The target was a Tat pathway signal sequence domain protein from Rhodobacterales, possibly a single domain of it, with this sequence: MRLVGKGACALCVWMAGIASAQEEDLEGRIAVELNAVQTVEQACTLTFLITNGLGAAIDKAVYETVLFDTTGQVNRLTLFDFGTLPPARPRVRQFAVPDMACDRLGRILFNGAQTCDGSDLAEGVCGTALVPSSRTEIEVIG

The starting design was a helical minibinder of 91 residues: NLAEELVEIFKEAYKELEKVEGLSKRDRAMEAFDIVFAAAFPFVESLPEELQREFIFKAGRILNKIQENPDGFEEILDSIKKLVEEFEKKR

Co-folded model of the target and the binder:
Amino acid sequence: MRLVGKGACALCVWMAGIASAQEEDLEGRIAVELNAVQTVEQACTLTFLITNGLGAAIDKAVYETVLFDTTGQVNRLTLFDFGTLPPARPRVRQFAVPDMACDRLGRILFNGAQTCDGSDLAEGVCGTALVPSSRTEIEVIG
Amino acid sequence: NLAEELVEIFKEAYKELEKVEGLSKRDRAMEAFDIVFAAAFPFVESLPEELQREFIFKAGRILNKIQENPDGFEEILDSIKKLVEEFEKKR
């Protein structure tokens, strides 16, 4: 859902009969999208766009990830700390994978939430609600 | 203009975040930038997809620079302004 006009305010402007249309793209989900990758000084820089659709703030979200090379072998396990995720606000987070050009990175597995802090969060929700995606050649699963 | 609006949003958010007890200068500046990024997102979505990716990449670079030098307030403001102005011209 790329059009901000699909938000509640823009929908109110269009049609009275459809003003409450249920666009459920983020309903109860945490969307993490690998938006761009770029090799910088022998490190693959990963740019994620992450949006918390839970309706409650996440005070700290840290994910364990498994990086696979293009041959399918595990290259490394690492933590991606997305920090604070207020409801419905997209946030950019960028991580460097040292000693790996992006064209050698084949797949990223979000293997589970190491940290999922928040006073109003259901147990395990950062893992169960995560919906990974990618705009790049690198596949993102979880 | 949008660049000036976003610079003012950073300043206002940073000022309000000074009221938050226990928040480091680094975390305050990063949160203020995150608020700016969210406010800029409708503009970003109006760009062609290739430019969206470039904007988002450069926004991530600014956030990393803030982590390394949270006291560089003027540099942060200048970076926000230049980023927005660059992409308004490329649009």

Nothing was measured in a lab: a model predicted the structures, and each effect was judged from its view of the interface.

The binder laid its second and third helices against the target's strands and neighbouring loops. On helix 2, Glu31 formed a salt bridge with target Arg91, Asp34 paired with target Arg91 and Arg93, and Ala38 rested against target Arg89. The binder's Phe37 and Phe41 covered a nonpolar patch around target Leu49 and Pro90. Helix 3 ran from Glu49, paired with target Arg135, past Ile56 and Phe57 to Asn64, which hydrogen-bonded to target Gln94. Each round mutated the best binder so far, called the incumbent.

Round 1 tried R53F on helix 3, where the arginine had only grazed target Asn35, Ala36 and Arg135. Computed binding went down sharply, and the binder could no longer be placed with confidence. An aromatic ring may have been a poor match for these largely polar surroundings.

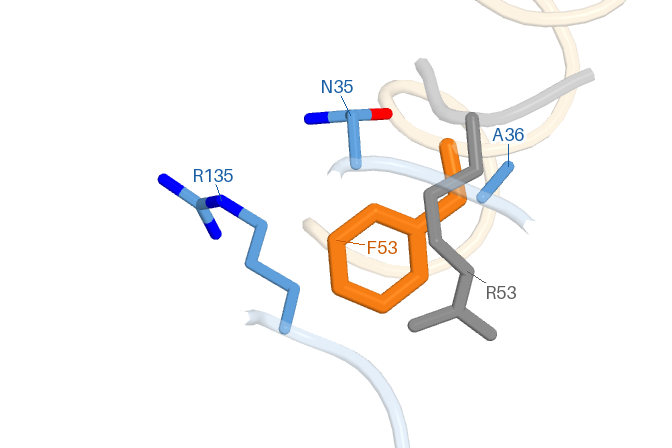
R53F beside target Asn35, Ala36 and Arg135, with the old side chain in gray, the new one in orange and target residues in blue. Only one of the repeated predictions is pictured each time, with dashes for its possible hydrogen bonds; some don't hold up in repeat predictions, and the text doesn't count them.

In round 2, E31L replaced the helix 2 glutamate that paired with target Arg91. The variant underperformed badly in silico and gave no reliable bound structure. Leucine cannot form a salt bridge, so the starting design probably depended on that charge pair.

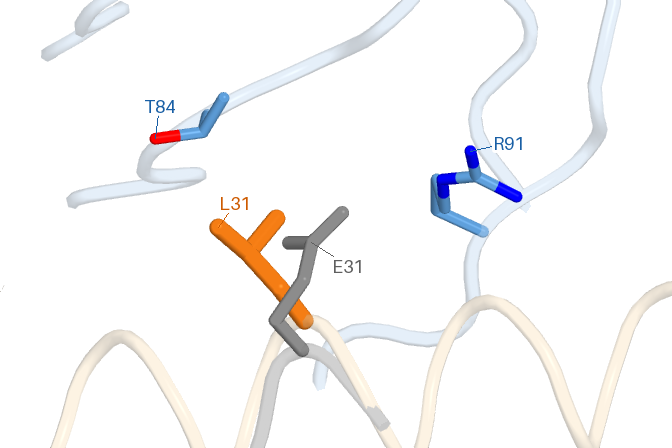
E31L with target Thr84 and Arg91.

Round 3 made R61S, shortening a helix 3 arginine that lay against target Gln94. Computed binding stayed about level, and the starting design remained the incumbent. The serine hydrogen-bonded to Gln94, apparently an even trade for the old contact.

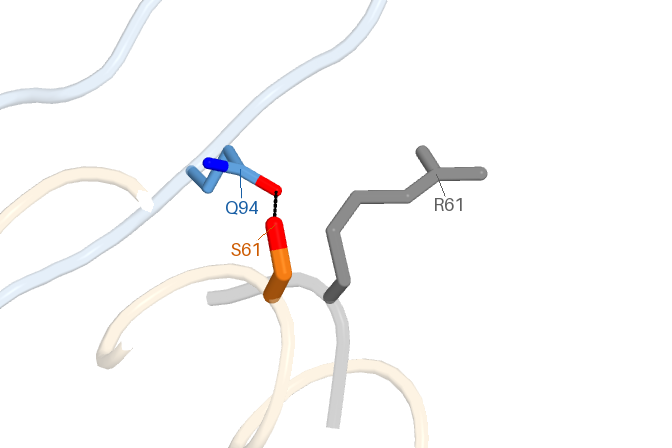
R61S next to target Gln94.

Round 4 tested L63E at a helix 3 leucine that leaned on target Arg93. This variant was expected to be a weaker binder, and its placement was uncertain. An acid near an arginine looks attractive, but the glutamate may have lacked the geometry to pair with it while giving up the leucine's packing.

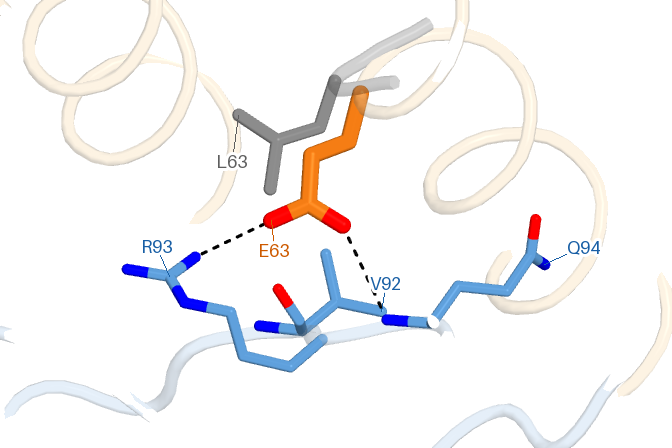
L63E near target Val92, Arg93 and Gln94.

The mutation in round 5 was F57G. This helix 3 phenylalanine had rested on target Gln38, with its backbone hydrogen-bonded to target Gln94. Computed binding went down. Glycine only brushed target Thr47 and Gln94, while binder Arg61 gave up its packing on Gln94 and hydrogen-bonded to Gln38. Losing the ring likely left a gap, and glycine may also have loosened the helix.

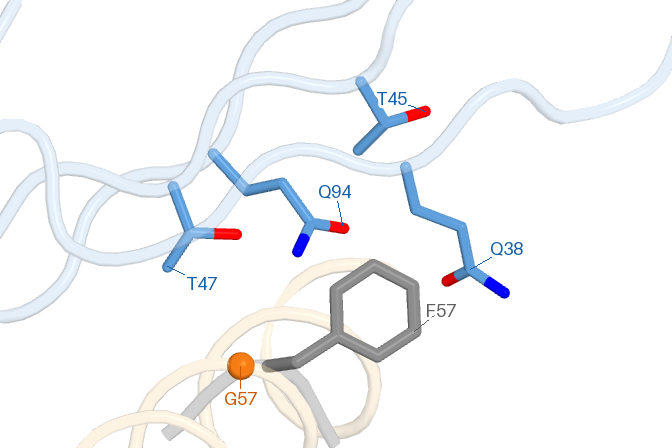
F57G among target Gln38, Thr45, Thr47 and Gln94.

Round 6 returned to binder Arg53, with its faint contacts to target Asn35, Ala36 and Arg135, and made R53Q. It outperformed the starting design in silico and became the incumbent. The glutamine hydrogen-bonded to the backbone of Asn35 and settled against Arg135. A neutral amide plausibly supplied a well-placed hydrogen bond while removing a positive charge from beside a target arginine.

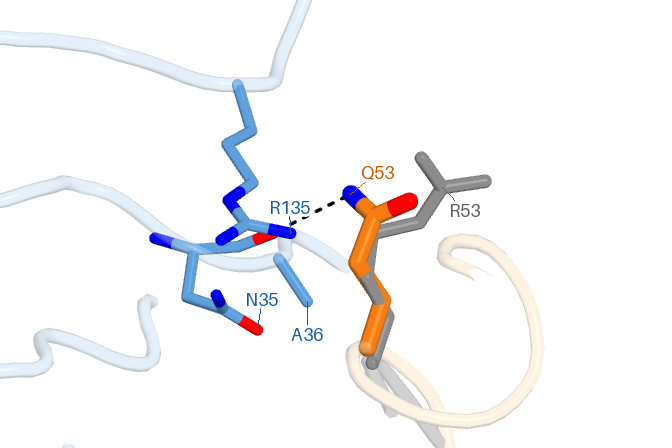
R53Q with target Asn35, Ala36 and Arg135.

Round 7 combined G60N+R61S on helix 3. Gly60 had made slight contact with target Val92 and Gln94, while Arg61 lay against Gln94 and now also bonded to it through its own backbone. The pair was expected to be a much weaker binder, with no dependable pose. Since R61S alone had been neutral in the starting design, suspicion fell on Asn60, which may have needed more room than was available.

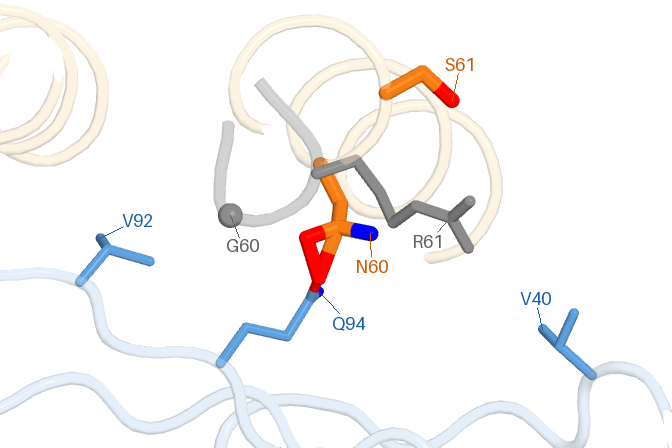
G60N+R61S near target Val40, Val92 and Gln94.

In round 8, I35E changed a helix 2 isoleucine that scarcely reached target Arg89. Computed binding went up, and the mutation joined R53Q in the incumbent. Glu35 formed salt bridges with target Arg89 and Arg91, and binder Asp34 gained a backbone hydrogen bond to Arg91. These gains apparently outweighed the loss of binder Glu31's bridge to Arg91 and binder Leu63's packing on target Arg93.

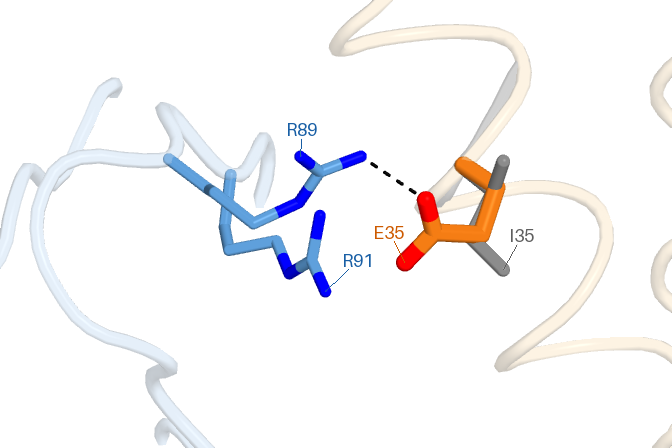
I35E with target Arg89 and Arg91.

Round 9 tried Q53E, turning the amide that bonded to target Asn35 and touched target Arg135 into an acid. It underperformed the incumbent in silico. Glu53 kept only a marginal contact with Asn35. Glutamate resembles glutamine in shape but cannot donate a hydrogen bond, which suggested that the donor mattered here.

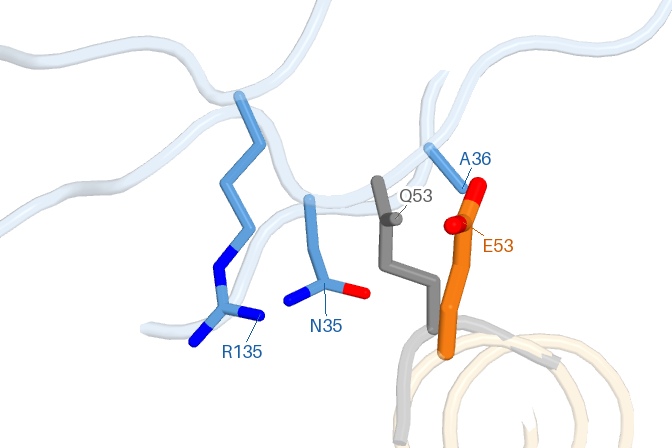
Q53E beside target Asn35, Ala36 and Arg135.

Round 10 reversed a charge on helix 3 with E49K, at the glutamate paired with target Arg135. The result was expected to be a weaker binder. Lysine hardly contacted Arg135, and the likely cause was that an attraction had become a repulsion.

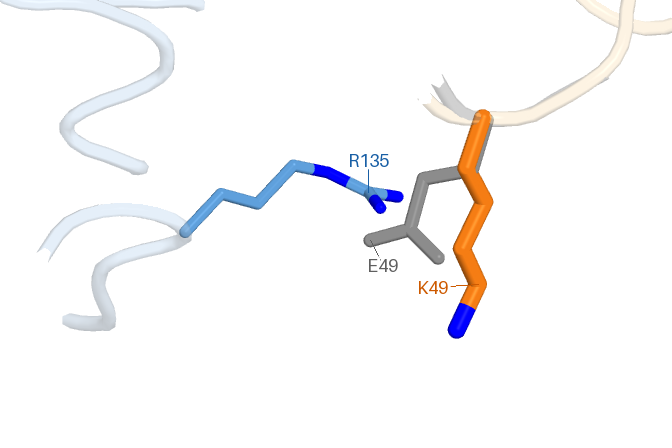
E49K and target Arg135, with the old binder laid onto the new pose.

Round 11 made E35K+K82E. Binder Glu35 had bridged target Arg89 and Arg91, whereas Lys82 on helix 4 had no lasting contact with the target. Computed binding went down steeply. Neither new residue engaged the target steadily, and binder Asp34 lost its backbone bond to Arg91, although binder Ile56 picked up a contact with target Leu49. A lysine facing the arginines was the likelier cause, but neither mutation was tested alone.

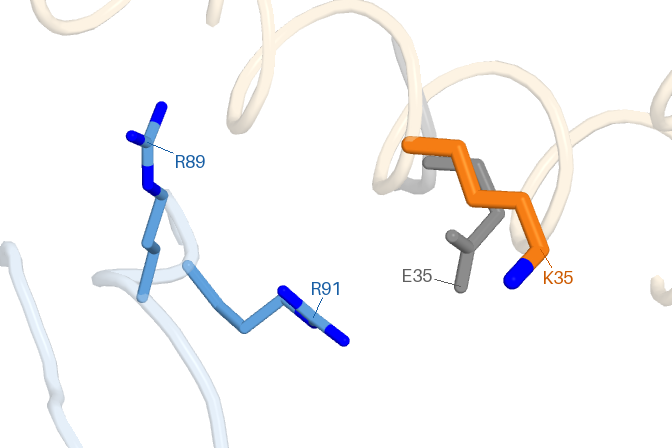
E35K with target Arg89 and Arg91.

Round 12 tested G60N+R61Y, replacing the glycine that skimmed target Val92 and Gln94 and the arginine that rested on Gln94. The variant underperformed by a wide margin in silico and could not be placed reliably. Both pairs containing Asn60 had now fared alike, which fitted crowding at that position, though the tyrosine could have contributed.

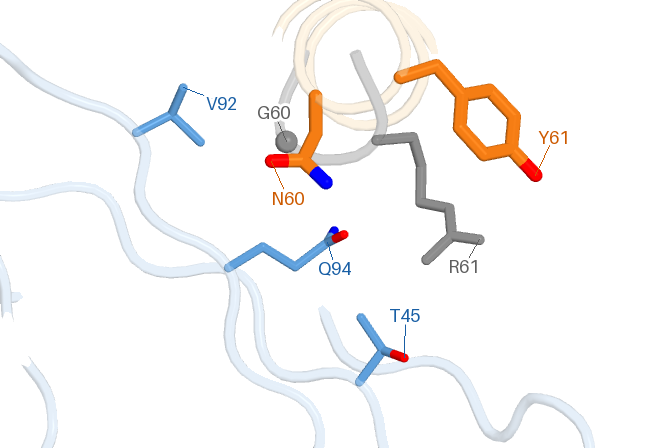
G60N+R61Y near target Thr45, Val92 and Gln94.

In round 13 the mutations were D34N+Q52Y. Binder Asp34 had paired with target Arg91 and Arg93, also holding Arg91 through packing and a backbone hydrogen bond. Gln52 on helix 3 had lightly touched target Asn35 and Arg135. This design was expected to be a far weaker binder, and no trustworthy pose emerged. Neutralizing so central an acid could explain the drop, but its effect could not be separated from that of the bulky tyrosine.

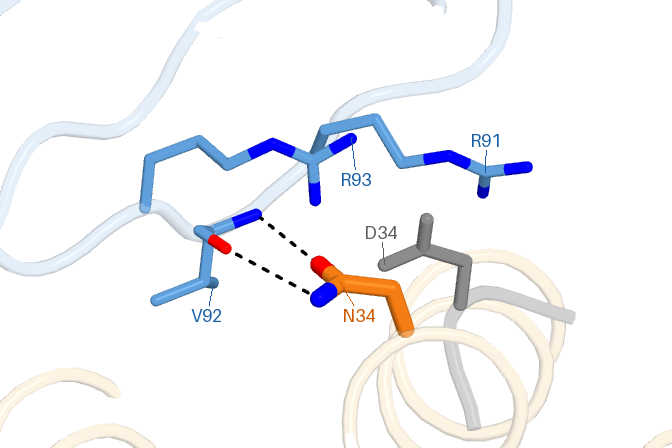
D34N with target Arg91, Val92 and Arg93.

Round 14 introduced R61Q+L63H on helix 3. Arg61 lay against target Gln94, and Leu63 by now only grazed target Val92 and Arg93. Computed binding went up, and both mutations entered the incumbent. His63 packed against Arg93 and hydrogen-bonded to it, Gln61 kept little contact with Gln94, and binder Asn64 shifted its hydrogen bond to the backbone of Gln94. Histidine offers both a flat surface and a hydrogen bond acceptor, which may have suited the arginine, but the credit belonged to the pair.

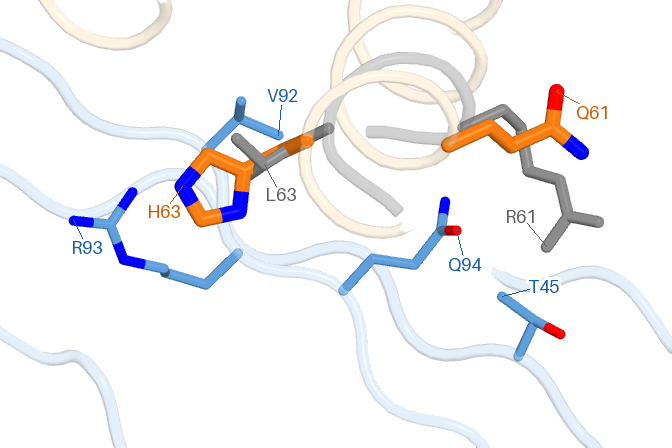
R61Q+L63H among target Thr45, Val92, Arg93 and Gln94.

Round 15 made A38E at the small helix 2 residue resting against target Arg89. It underperformed severely in silico. Yet the modelled glutamate kept that packing and added salt bridges to target Arg89 and Arg91, so the contacts did not explain the result. One possibility was that it competed with binder Glu35 for the same arginines.

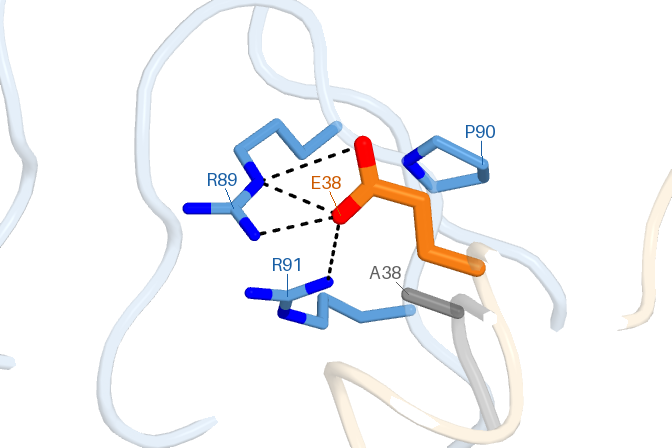
A38E beside target Arg89, Pro90 and Arg91.

Round 16 tried Q53L, where the glutamine lay against target Asn35 and bonded to its backbone. Computed binding went down a long way, and the incumbent stood. Leucine packed against target Arg135 but could not supply the hydrogen bond, which again suggested a preference for the neutral amide.

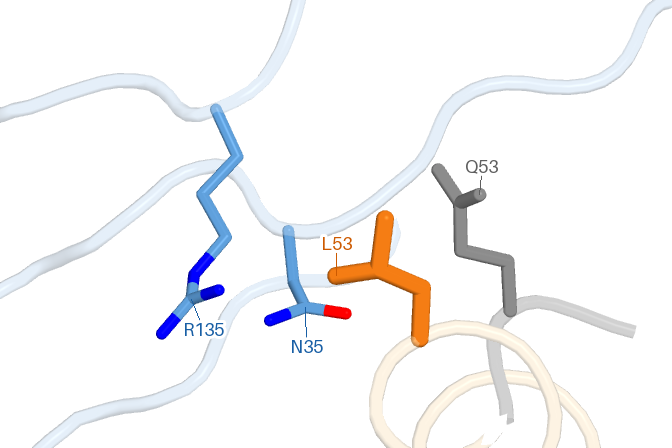
Q53L with target Asn35 and Arg135.

The best design overall came from round 14 and carried I35E+R53Q+R61Q+L63H. It had a confidently predicted interface and was expected to be a much stronger binder than the starting design. Its sequence was: NLAEELVEIFKEAYKELEKVEGLSKRDRAMEAFDEVFAAAFPFVESLPEELQQEFIFKAGQIHNKIQENPDGFEEILDSIKKLVEEFEKKR

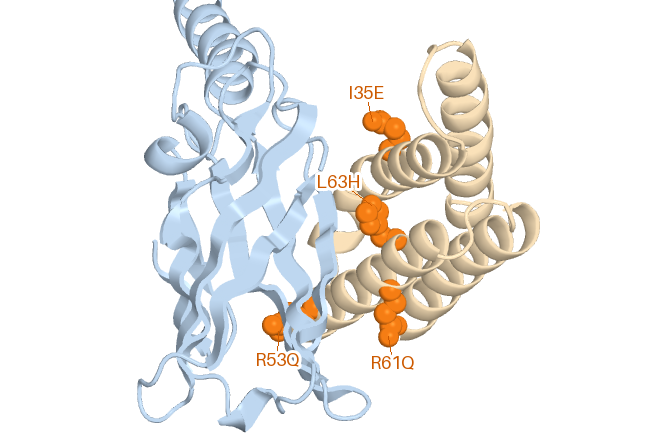
The whole final complex, with the target in pale blue, the binder in pale orange and the side chains that differ from the start as orange spheres.

Against this target, the predictions favored acids at particular binder positions: Asp34 and Glu35 facing the target's cluster of Arg89, Arg91 and Arg93, and Glu49 facing target Arg135. They favored glutamine at position 53, bonded to the backbone of target Asn35, over charged or hydrophobic alternatives. They also favored His63 against target Arg93, tested only together with Gln61. The ring of binder Phe57 appeared useful over target Gln38 and Thr45. The binder's Phe37 and Phe41 covered target Leu49 and Pro90, and its Ile56 and Asn64 met target Asn35 and Gln94 respectively, though these binder positions were never varied.

The predictions disfavored lysine at binder position 49 and probably 35, glycine at 57, and, on the evidence of paired mutations only, asparagine in place of Gly60 or Asp34. They also argued against adding negative charge indiscriminately: although the target surface was rich in arginine, glutamate at binder position 38, 53 or 63 lowered computed binding.